The target is a bacterial protein containing an Ada DNA repair metal-binding domain, and the sequence used here may be just one domain of it. The site combines a long loop with neighboring helices and strands, and it is rich in lysine and arginine, with hydrophobic side chains among them.

Target sequence: MWQHIDIEQSDLRQKLKRGEIRFAGNRQLKIYGTLTCHSGKRMMKTNRVFFTDESEALMQGYRPCGHCMKTAYKKWKNAII

Starting antibody Fv: VH: EVQLVQSGAEVKKPGASVKVSCKASGYDDDFSWSHWVRQAPGQGLEWMGRILTILGVVNYAQKFQGRVTMTRDTSISTAYMELSRLRSDDTAVYYCARDDAEYWGQGTLVTVSS VL: QSVLTQPPSVSEAPRQRVTISCSGSSSSFEDSFVHWYQQLPGKAPKLLIYYNKYRPAGVSDRFSGSKSGTSASLAISGLQSEDEADYYCAAADSDNNEEVFGGGTKLTVL

In silico complex, binder last:
């Protein structure tokens, strides 16, 4: 997990290019979603975190976004994940 | 101190295009969405679309699909909105906004008249 | 496209409390976050409340937000003449990949 405020812009671009970051989250709301999520998950840099995968986000106590990750959200809501 | 500074007011004829710029200063977050919102005289706010600066991914409001293009130049921290085939009802103040709309530009008046 | 419904106007006396409602018509509204903006006459909008209830730095605690099911509310306590403005709610329309503003509410302090 990386906090956005701790990553230099050039390093962030490289991590995205290499596929080392595949998800973003809001540490205030404890919600994660896809990198291109655009509903209910708008984030300021001070609250933005990045994850390699869903397992990492779930282990850090984040839930899937109900808009960009509907299938995962339903599983989480029904206590399947 | 973060500021969004937009290009100046424009007067256009019907059928023309307009391109509005929005330059961010004191700010380097490319993972932020840049939004464009317009307001016709005496009317409410109307969302036009957004661009994710770092990836260049766009989402346009259906009303503007086919007439609007949003781009950016990350080397100068500037976002752009271009609206084509202008009509008189496109007369409005056009705003840019970033970081879940915590920061707004000053607005750009575009007047479309024959 | 989803519609966010706000009353066109509200008024209340100085030092009193007013609420401005925002209701969504789409089923996705229950899981959406609502943001609130203040627009003073002749000015750009200013963020007052984000993610239903949080205030940006510099926004007075006289402003508060809440959301329950299909409705969100902005509350303004201790009304001052400087609070006279237009107020807009906004939320995502995830079915159409859009953001939507409410029609706006004009607040008058009498």
């Amino acid at each position: 997990m990386w906090q956005h405020i701790d990553i230099e812009q050039s390093d962030l671009r490289q991590k995205l290019k290499r596929g080392e970051i595949r998800f973003a989250g809001n540490r205030q709301l404890k919600i994660y979603g896809t990198l291109t999520c655009h509903s209910g998950k708008r984030m300021m840099k001070t609250n933005r975190v990045f994850f390699t995968d869903e397992s990492e986000a779930l282990m850090q106590g984040y839930r899937p976004c109900g808009h960009c990750m509907k299938t995962a959200y339903k599983k989480w809501k029904n206590a399947i994940i | 101190e973060v500021q969004l500074v937009q290009s100046g007011a424009e007067v256009k004829k019907p059928g023309a295009s307009v391109k509005v710029s929005c330059k961010a200063s004191g700010y380097d977050d490319d993972f932020s969405w840049s939004h464009w919102v317009r307001q016709a005289p005496g009317q409410g706010l109307e969302w036009m679309g957004r661009i994710l600066t770092i990836l260049g991914v766009v989402n346009y409001a259906q009303k503007f699909q086919g007439r609007v293009t949003m781009t950016r130049d990350t080397s100068i921290s500037t976002a752009y909105m271009e609206l084509s085939r202008l009509r008189s009802d496109d007369t409005a103040v056009y705003y840019c906004a970033r970081d879940d709309a915590e920061y707004w530009g000053q607005g750009t008046l575009v007047t479309v008249s024959s | 496209q989803s519609v966010l419904t706000q009353p066109p106007s509200v008024s209340e006396a100085p030092r009193q409390r007013v609420t401005i409602s925002c209701s969504g018509s789409s089923s996705s509204f229950e899981d959406s976050f609502v943001h609130w903006y203040q627009q003073l006459p002749g000015k750009a909008p200013k963020l007052l409340i984000y993610y239903n209830k949080y205030r940006p730095a510099g926004v007075s605690d006289r402003f508060s937000g809440s959301k329950s099911g299909t409705s969100a509310s902005l509350a303004i306590s201790g009304l001052q003449s400087e609070d006279e403005a237009d107020y807009y709610c906004a939320a995502a329309d995830s079915d159409n990949n859009e953001e939507v503003f409410g029609g706006g509410t004009k607040l008058t302090v009498l």

Residues are numbered sequentially along each chain, not by an antibody scheme. Every structure and outcome here is computed, and none is measured. Each trial mutates the current lead, the best design so far, and is compared with it.

The first trial is heavy-chain N59Q in CDR-H2, where Asn59 only grazes target His38. What happens to predicted binding? It likely stays put. Gln59 brushes target Thr36 and His38, while light-chain Asn97 stops packing against that histidine. A longer amide at this fringe position seems to add little, and the starting design remains the current lead.

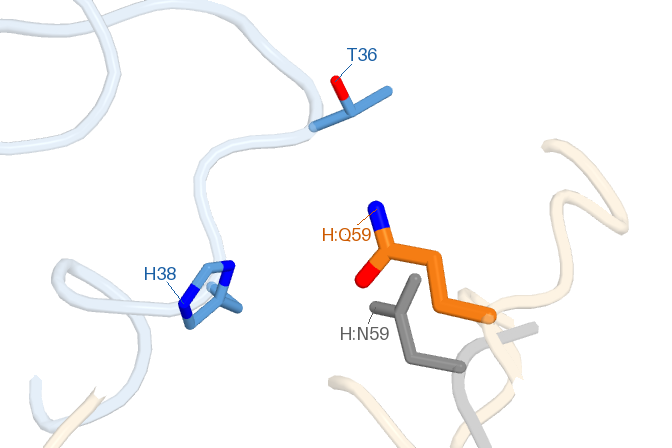
Heavy-chain N59Q near target Thr36 and His38, with the old side chain gray, the new one orange and target residues blue. In every panel, a dashed line is a polar contact in that particular model; the text counts only contacts that most of the models share.

In CDR-H3, heavy-chain A101E replaces an alanine in faint contact with target Arg42. Should it be avoided? Not necessarily; it is predicted to be neutral. Despite the basic surface nearby, Glu101 finds no steady partner. Heavy-chain Asp28 loses its salt bridge to target Lys45, and light-chain Tyr51 lets go of target Arg42, apparently at little cost. The mutation is not kept.

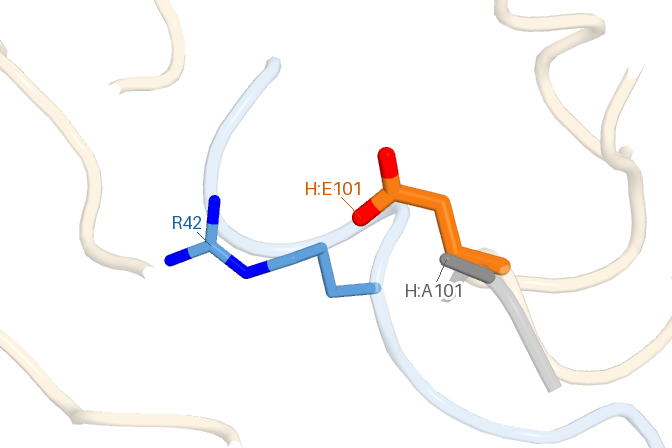
Heavy-chain A101E with target Arg42.

Light-chain S32A removes a hydroxyl from CDR-L1, where Ser32 sits at the edge of target His67. Is binding expected to be tighter or looser? Neither, really. Ala32 makes the same glancing contact, which suggests the hydroxyl contributes little at this stage. The current lead stands.

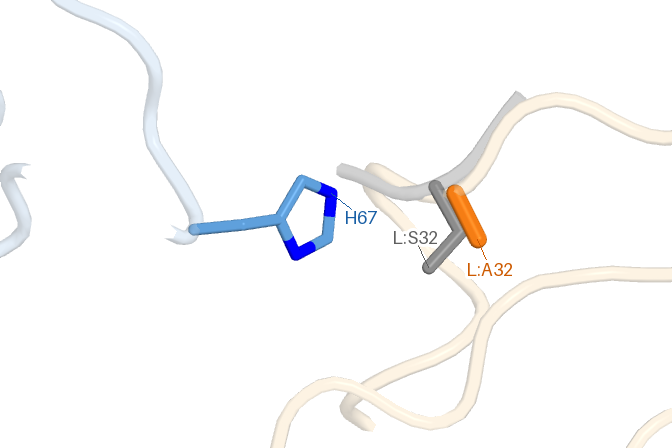
Light-chain S32A beside target His67.

Next door, light-chain Asp31 hydrogen-bonds through its backbone to target His67 and rests against target Tyr73. Is D31A an upgrade? No, more of a sidegrade in the predictions. Alanine gives up Tyr73 but keeps the backbone bond, which needs no particular side chain. Heavy-chain contacts also shift, and a new salt bridge from heavy-chain Asp99 to target Lys41 may offset the losses. Asp31 stays.

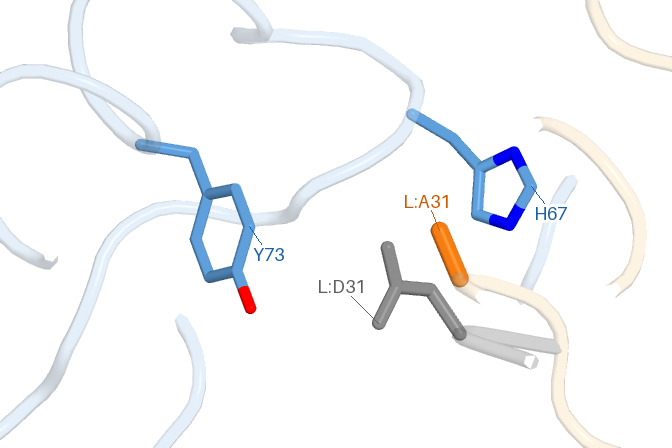
Light-chain D31A with target His67 and Tyr73.

Heavy-chain D29L changes a CDR-H1 aspartate that lies against target Lys45 and forms a salt bridge with target Arg48. What happens to binding in this variant? It likely goes down. The complex cannot be modelled with confidence, so the leucine's contacts are unknown. Leucine is similar in size but uncharged, and it probably leaves these basic residues without their partner. The mutation is dropped.

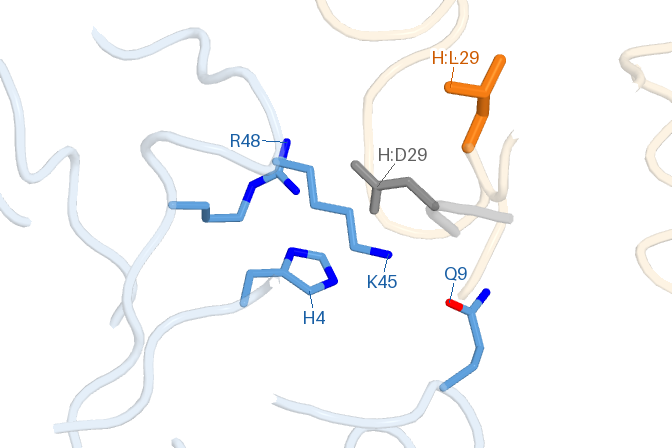
Heavy-chain D29L, laid onto the earlier design's pose, with target His4, Gln9, Lys45 and Arg48.

In CDR-L2, light-chain Tyr51 packs against target Leu29, Lys41 and Arg42 and hydrogen-bonds to the Arg42 backbone. Should Y51H be avoided? No, it is predicted to boost binding. His51 keeps Leu29 and Lys41, trades Arg42 for target Met43, and bonds to the backbone of target Gly40 instead. Heavy-chain Asp100 also leaves Arg42. The smaller ring may fit this loop more closely while still offering a polar group. This variant becomes the current lead.

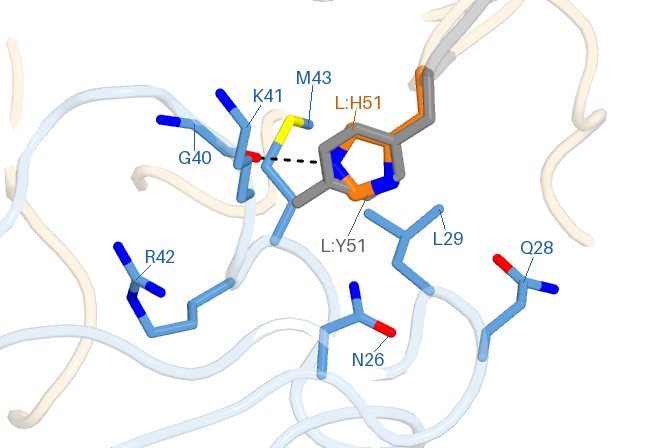
Light-chain Y51H with target Leu29, Gly40, Lys41, Arg42 and Met43.

Light-chain D95N neutralizes a CDR-L3 aspartate that pairs with target Lys70 in the starting design but has no steady contact in the current lead. Tighter or looser binding? Looser, by prediction. Asn95 just reaches Lys70. New hydrogen bonds to the target Gly40 backbone appear elsewhere, but light-chain His51 loses target Met43 and heavy-chain Ile54 loses target Leu12. The negative charge may help near the lysine even without a fixed salt bridge, and Asp95 is retained.

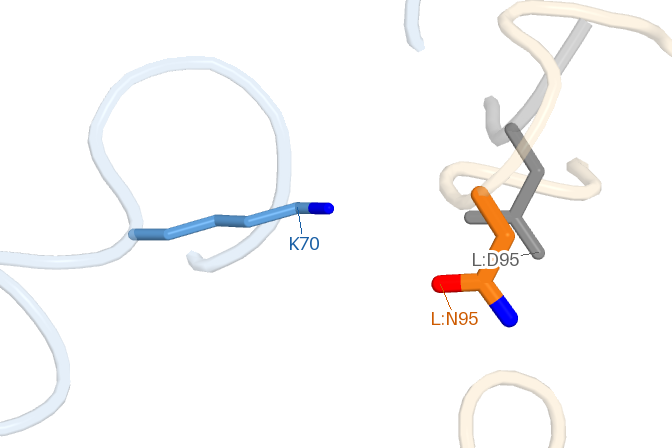
Light-chain D95N near target Lys70.

Light-chain Tyr50, a framework residue just before CDR-L2, lies against target Met43 and Met44. Is Y50F an upgrade? No, it is a predicted downgrade. Phe50 contacts target Arg42 instead of the methionines, light-chain His51 loses Met43, and heavy-chain Phe31 loses target Ala24. Since only a hydroxyl is removed, that group may help seat the ring, although no hydrogen bond from it to the target is seen. The current lead is unchanged.

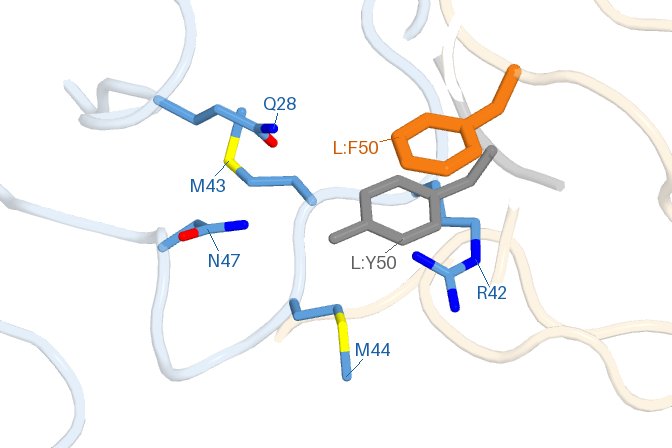
Light-chain Y50F with target Arg42, Met43 and Met44.

Light-chain Y50R puts a flexible, positive side chain in place of the same methionine-packing tyrosine. What happens to binding? It likely falls. Arg50 only skims target Met44, and light-chain His51 again loses target Met43. New contacts elsewhere, including light-chain Asp31 with target Tyr73, do not compensate. Arginine seems a poor substitute for a ring against these greasy side chains, so it is discarded.

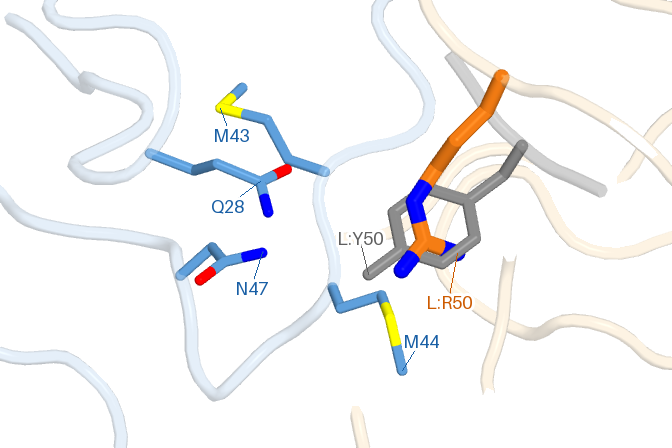
Light-chain Y50R with target Gln28, Met43 and Met44.

Light-chain Y50W enlarges the ring that meets target Met43 and Met44. Should it be avoided? Yes, predicted binding drops. Trp50 settles against target Gln28 and Arg42 instead, light-chain Phe33 loses target Leu29, and light-chain His51 once more loses Met43. All three replacements disturb the methionine packing, which suggests that it depends on tyrosine's particular shape and polarity. Tyr50 stays.

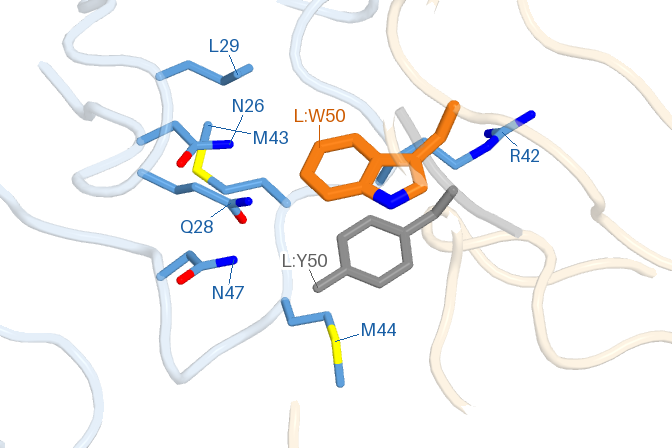
Light-chain Y50W with target Gln28, Leu29, Arg42, Met43 and Met44.

Heavy-chain E102R reverses the charge of a CDR-H3 residue that leans on target Met44. Tighter or looser binding? Much tighter, the prediction says. Arg102 still packs against Met44, and the gains appear in CDR-L1: light-chain Glu30 forms a salt bridge with target Lys77, while light-chain Ser28 and Asp31 bond through their backbones to target His67 and Lys41, respectively. Light-chain Ser94 loses its hydrogen bond to His67. The local contact does not explain why a positive charge helps on so basic a target; arginine may adjust how the whole Fv sits. This is the new current lead.

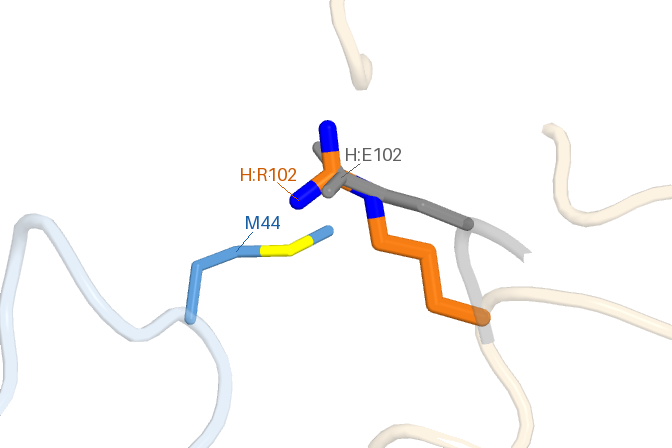
Heavy-chain E102R with target Met44.

Heavy-chain Asp28, in CDR-H1, now only brushes target Gln9 and Lys45. Is D28N an upgrade? No, the computed result is a sidegrade. Asn28 makes the same light contacts, so this charge appears dispensable, unlike that of heavy-chain Asp29 beside it. The mutation is not carried forward.

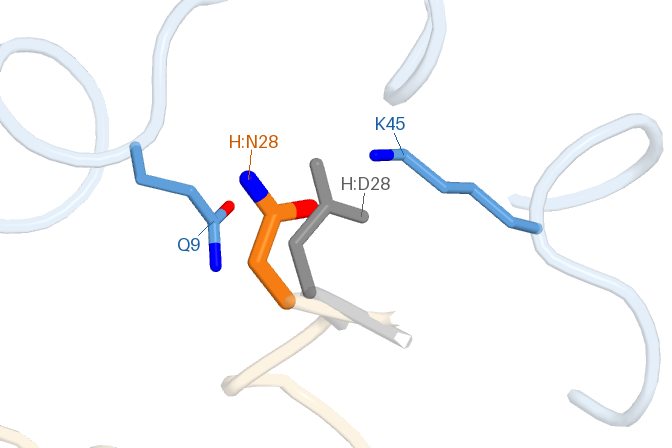
Heavy-chain D28N with target Gln9 and Lys45.

In the current lead, heavy-chain Asp100 of CDR-H3 packs against target Met43 and forms a salt bridge with target Arg48. What happens to binding in the D100M variant? It likely goes down sharply. No reliable model of the complex emerges. Methionine might suit Met43, but it cannot pair with Arg48, and the missing charge is a plausible cause. Asp100 is kept.

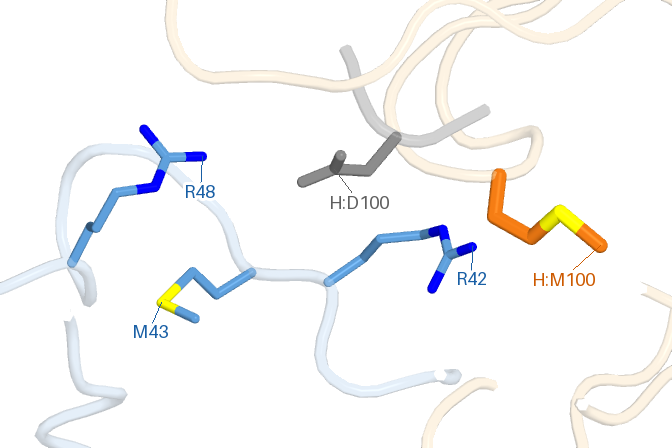
Heavy-chain D100M with target Arg42, Met43 and Arg48.

Heavy-chain R102F swaps the arginine resting on target Met44 for an aromatic ring. Should it be avoided? Yes, predicted binding drops steeply. Phe102 still touches Met44, but light-chain Glu30 and Ser28 lose their links to target Lys77 and His67, and heavy-chain Asp99 takes over target Arg48 from heavy-chain Asp100. Glutamate, arginine and phenylalanine all reach Met44, so arginine's advantage probably lies in the wider arrangement it supports. Arg102 remains.

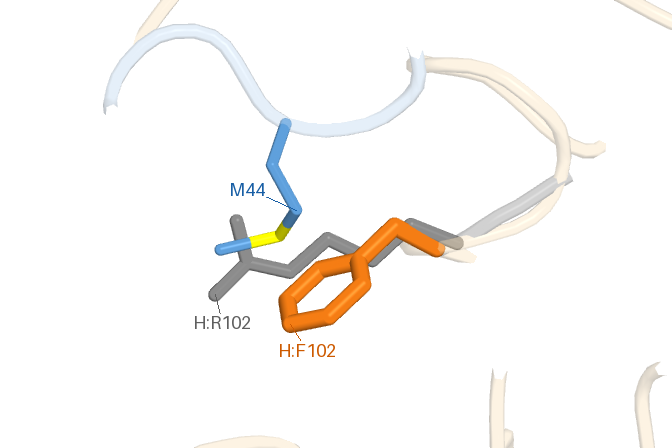
Heavy-chain R102F with target Met44.

Heavy-chain D29L is tried again on the current lead, where Asp29 still lies against target Lys45 and pairs with target Arg48. Tighter or looser this time? Far looser, by prediction. Once more the complex cannot be placed with confidence. The gains elsewhere seem unable to replace this charge pairing, and the aspartate stays.

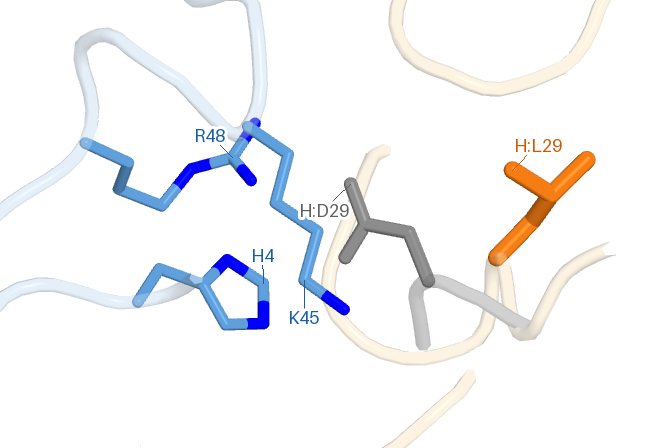
Heavy-chain D29L with target His4, Lys45 and Arg48.

Light-chain S28L changes a CDR-L1 serine whose backbone hydrogen-bonds to target His67. Is it an upgrade? Yes, a predicted upgrade. Leu28 has no steady contact with the target, but light-chain Glu30 now supplies a backbone bond to His67 and also hydrogen-bonds to target Tyr73. The leucine probably acts indirectly, by favoring a loop shape that presents Glu30 well. The variant becomes the current lead.

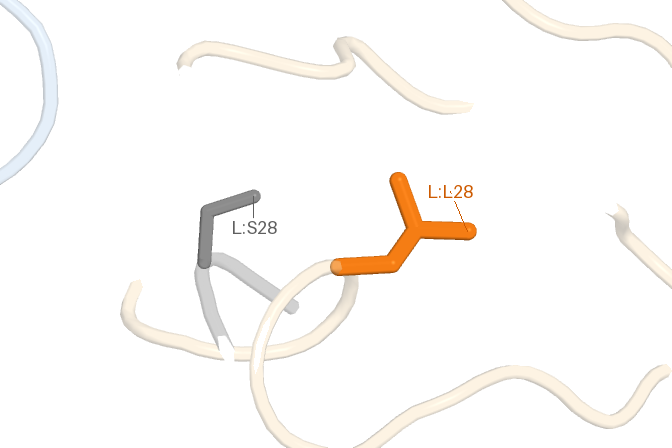
Light-chain S28L, with no target residue close enough to be drawn.

In CDR-H1, heavy-chain Asp30 packs against and hydrogen-bonds to target Gln9, and forms a salt bridge with target Arg13. What happens to binding with D30Y? It likely holds steady. Tyr30 keeps the Gln9 packing but neither polar link, while light-chain His35 gains contact with target Met43. Packing may make up the difference, or this salt bridge may simply matter little. The mutation is not kept.

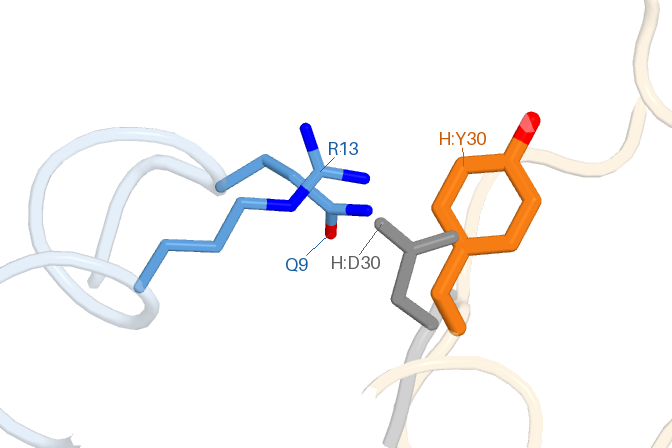
Heavy-chain D30Y with target Gln9 and Arg13.

The best design overall carries heavy-chain E102R and light-chain S28L/Y51H. It is predicted to bind far better than the starting design, and its interface is modelled with confidence.

Final design: VH: EVQLVQSGAEVKKPGASVKVSCKASGYDDDFSWSHWVRQAPGQGLEWMGRILTILGVVNYAQKFQGRVTMTRDTSISTAYMELSRLRSDDTAVYYCARDDARYWGQGTLVTVSS VL: QSVLTQPPSVSEAPRQRVTISCSGSSSLFEDSFVHWYQQLPGKAPKLLIYHNKYRPAGVSDRFSGSKSGTSASLAISGLQSEDEADYYCAAADSDNNEEVFGGGTKLTVL

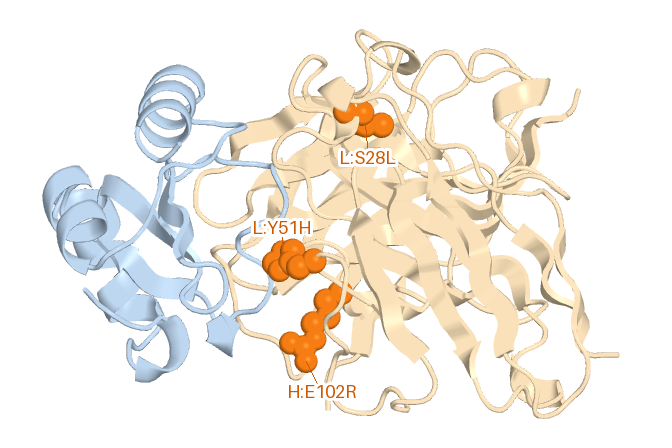
The final complex, with the target pale blue, the binder pale orange and the side chains that differ from the start as orange spheres.

For this target, the predictions favor acidic partners for Arg48, supplied by heavy-chain Asp29 and Asp100, and disfavor the hydrophobic replacements tried at both positions. Light-chain Asp95, near target Lys70, is also preferred over its neutral amide. Not every acid matters: heavy-chain 28 and 30 tolerate the neutral residues tried, as does light-chain 31 in the starting design, and adding an acid at heavy-chain 101 gains nothing.

Around target Met43 and Met44, the predictions favor tyrosine at light-chain 50 over phenylalanine, tryptophan or arginine, the compact polar ring of histidine at light-chain 51, and arginine at heavy-chain 102 over glutamate or phenylalanine. Leucine is favored at light-chain 28, apparently because it helps light-chain Glu30 engage target His67 and Tyr73 alongside its salt bridge to Lys77.

Other modelled contacts go untested but look worth preserving: heavy-chain Phe31 and Ile54 cover hydrophobic target residues including Leu12, Leu16, Leu35 and Phe50, while heavy-chain Trp33 and Arg50 and light-chain Asn97 surround target His38. Above all, the predictions favor leaving the acids at target Arg48 in place and avoiding changes that disturb the methionine packing.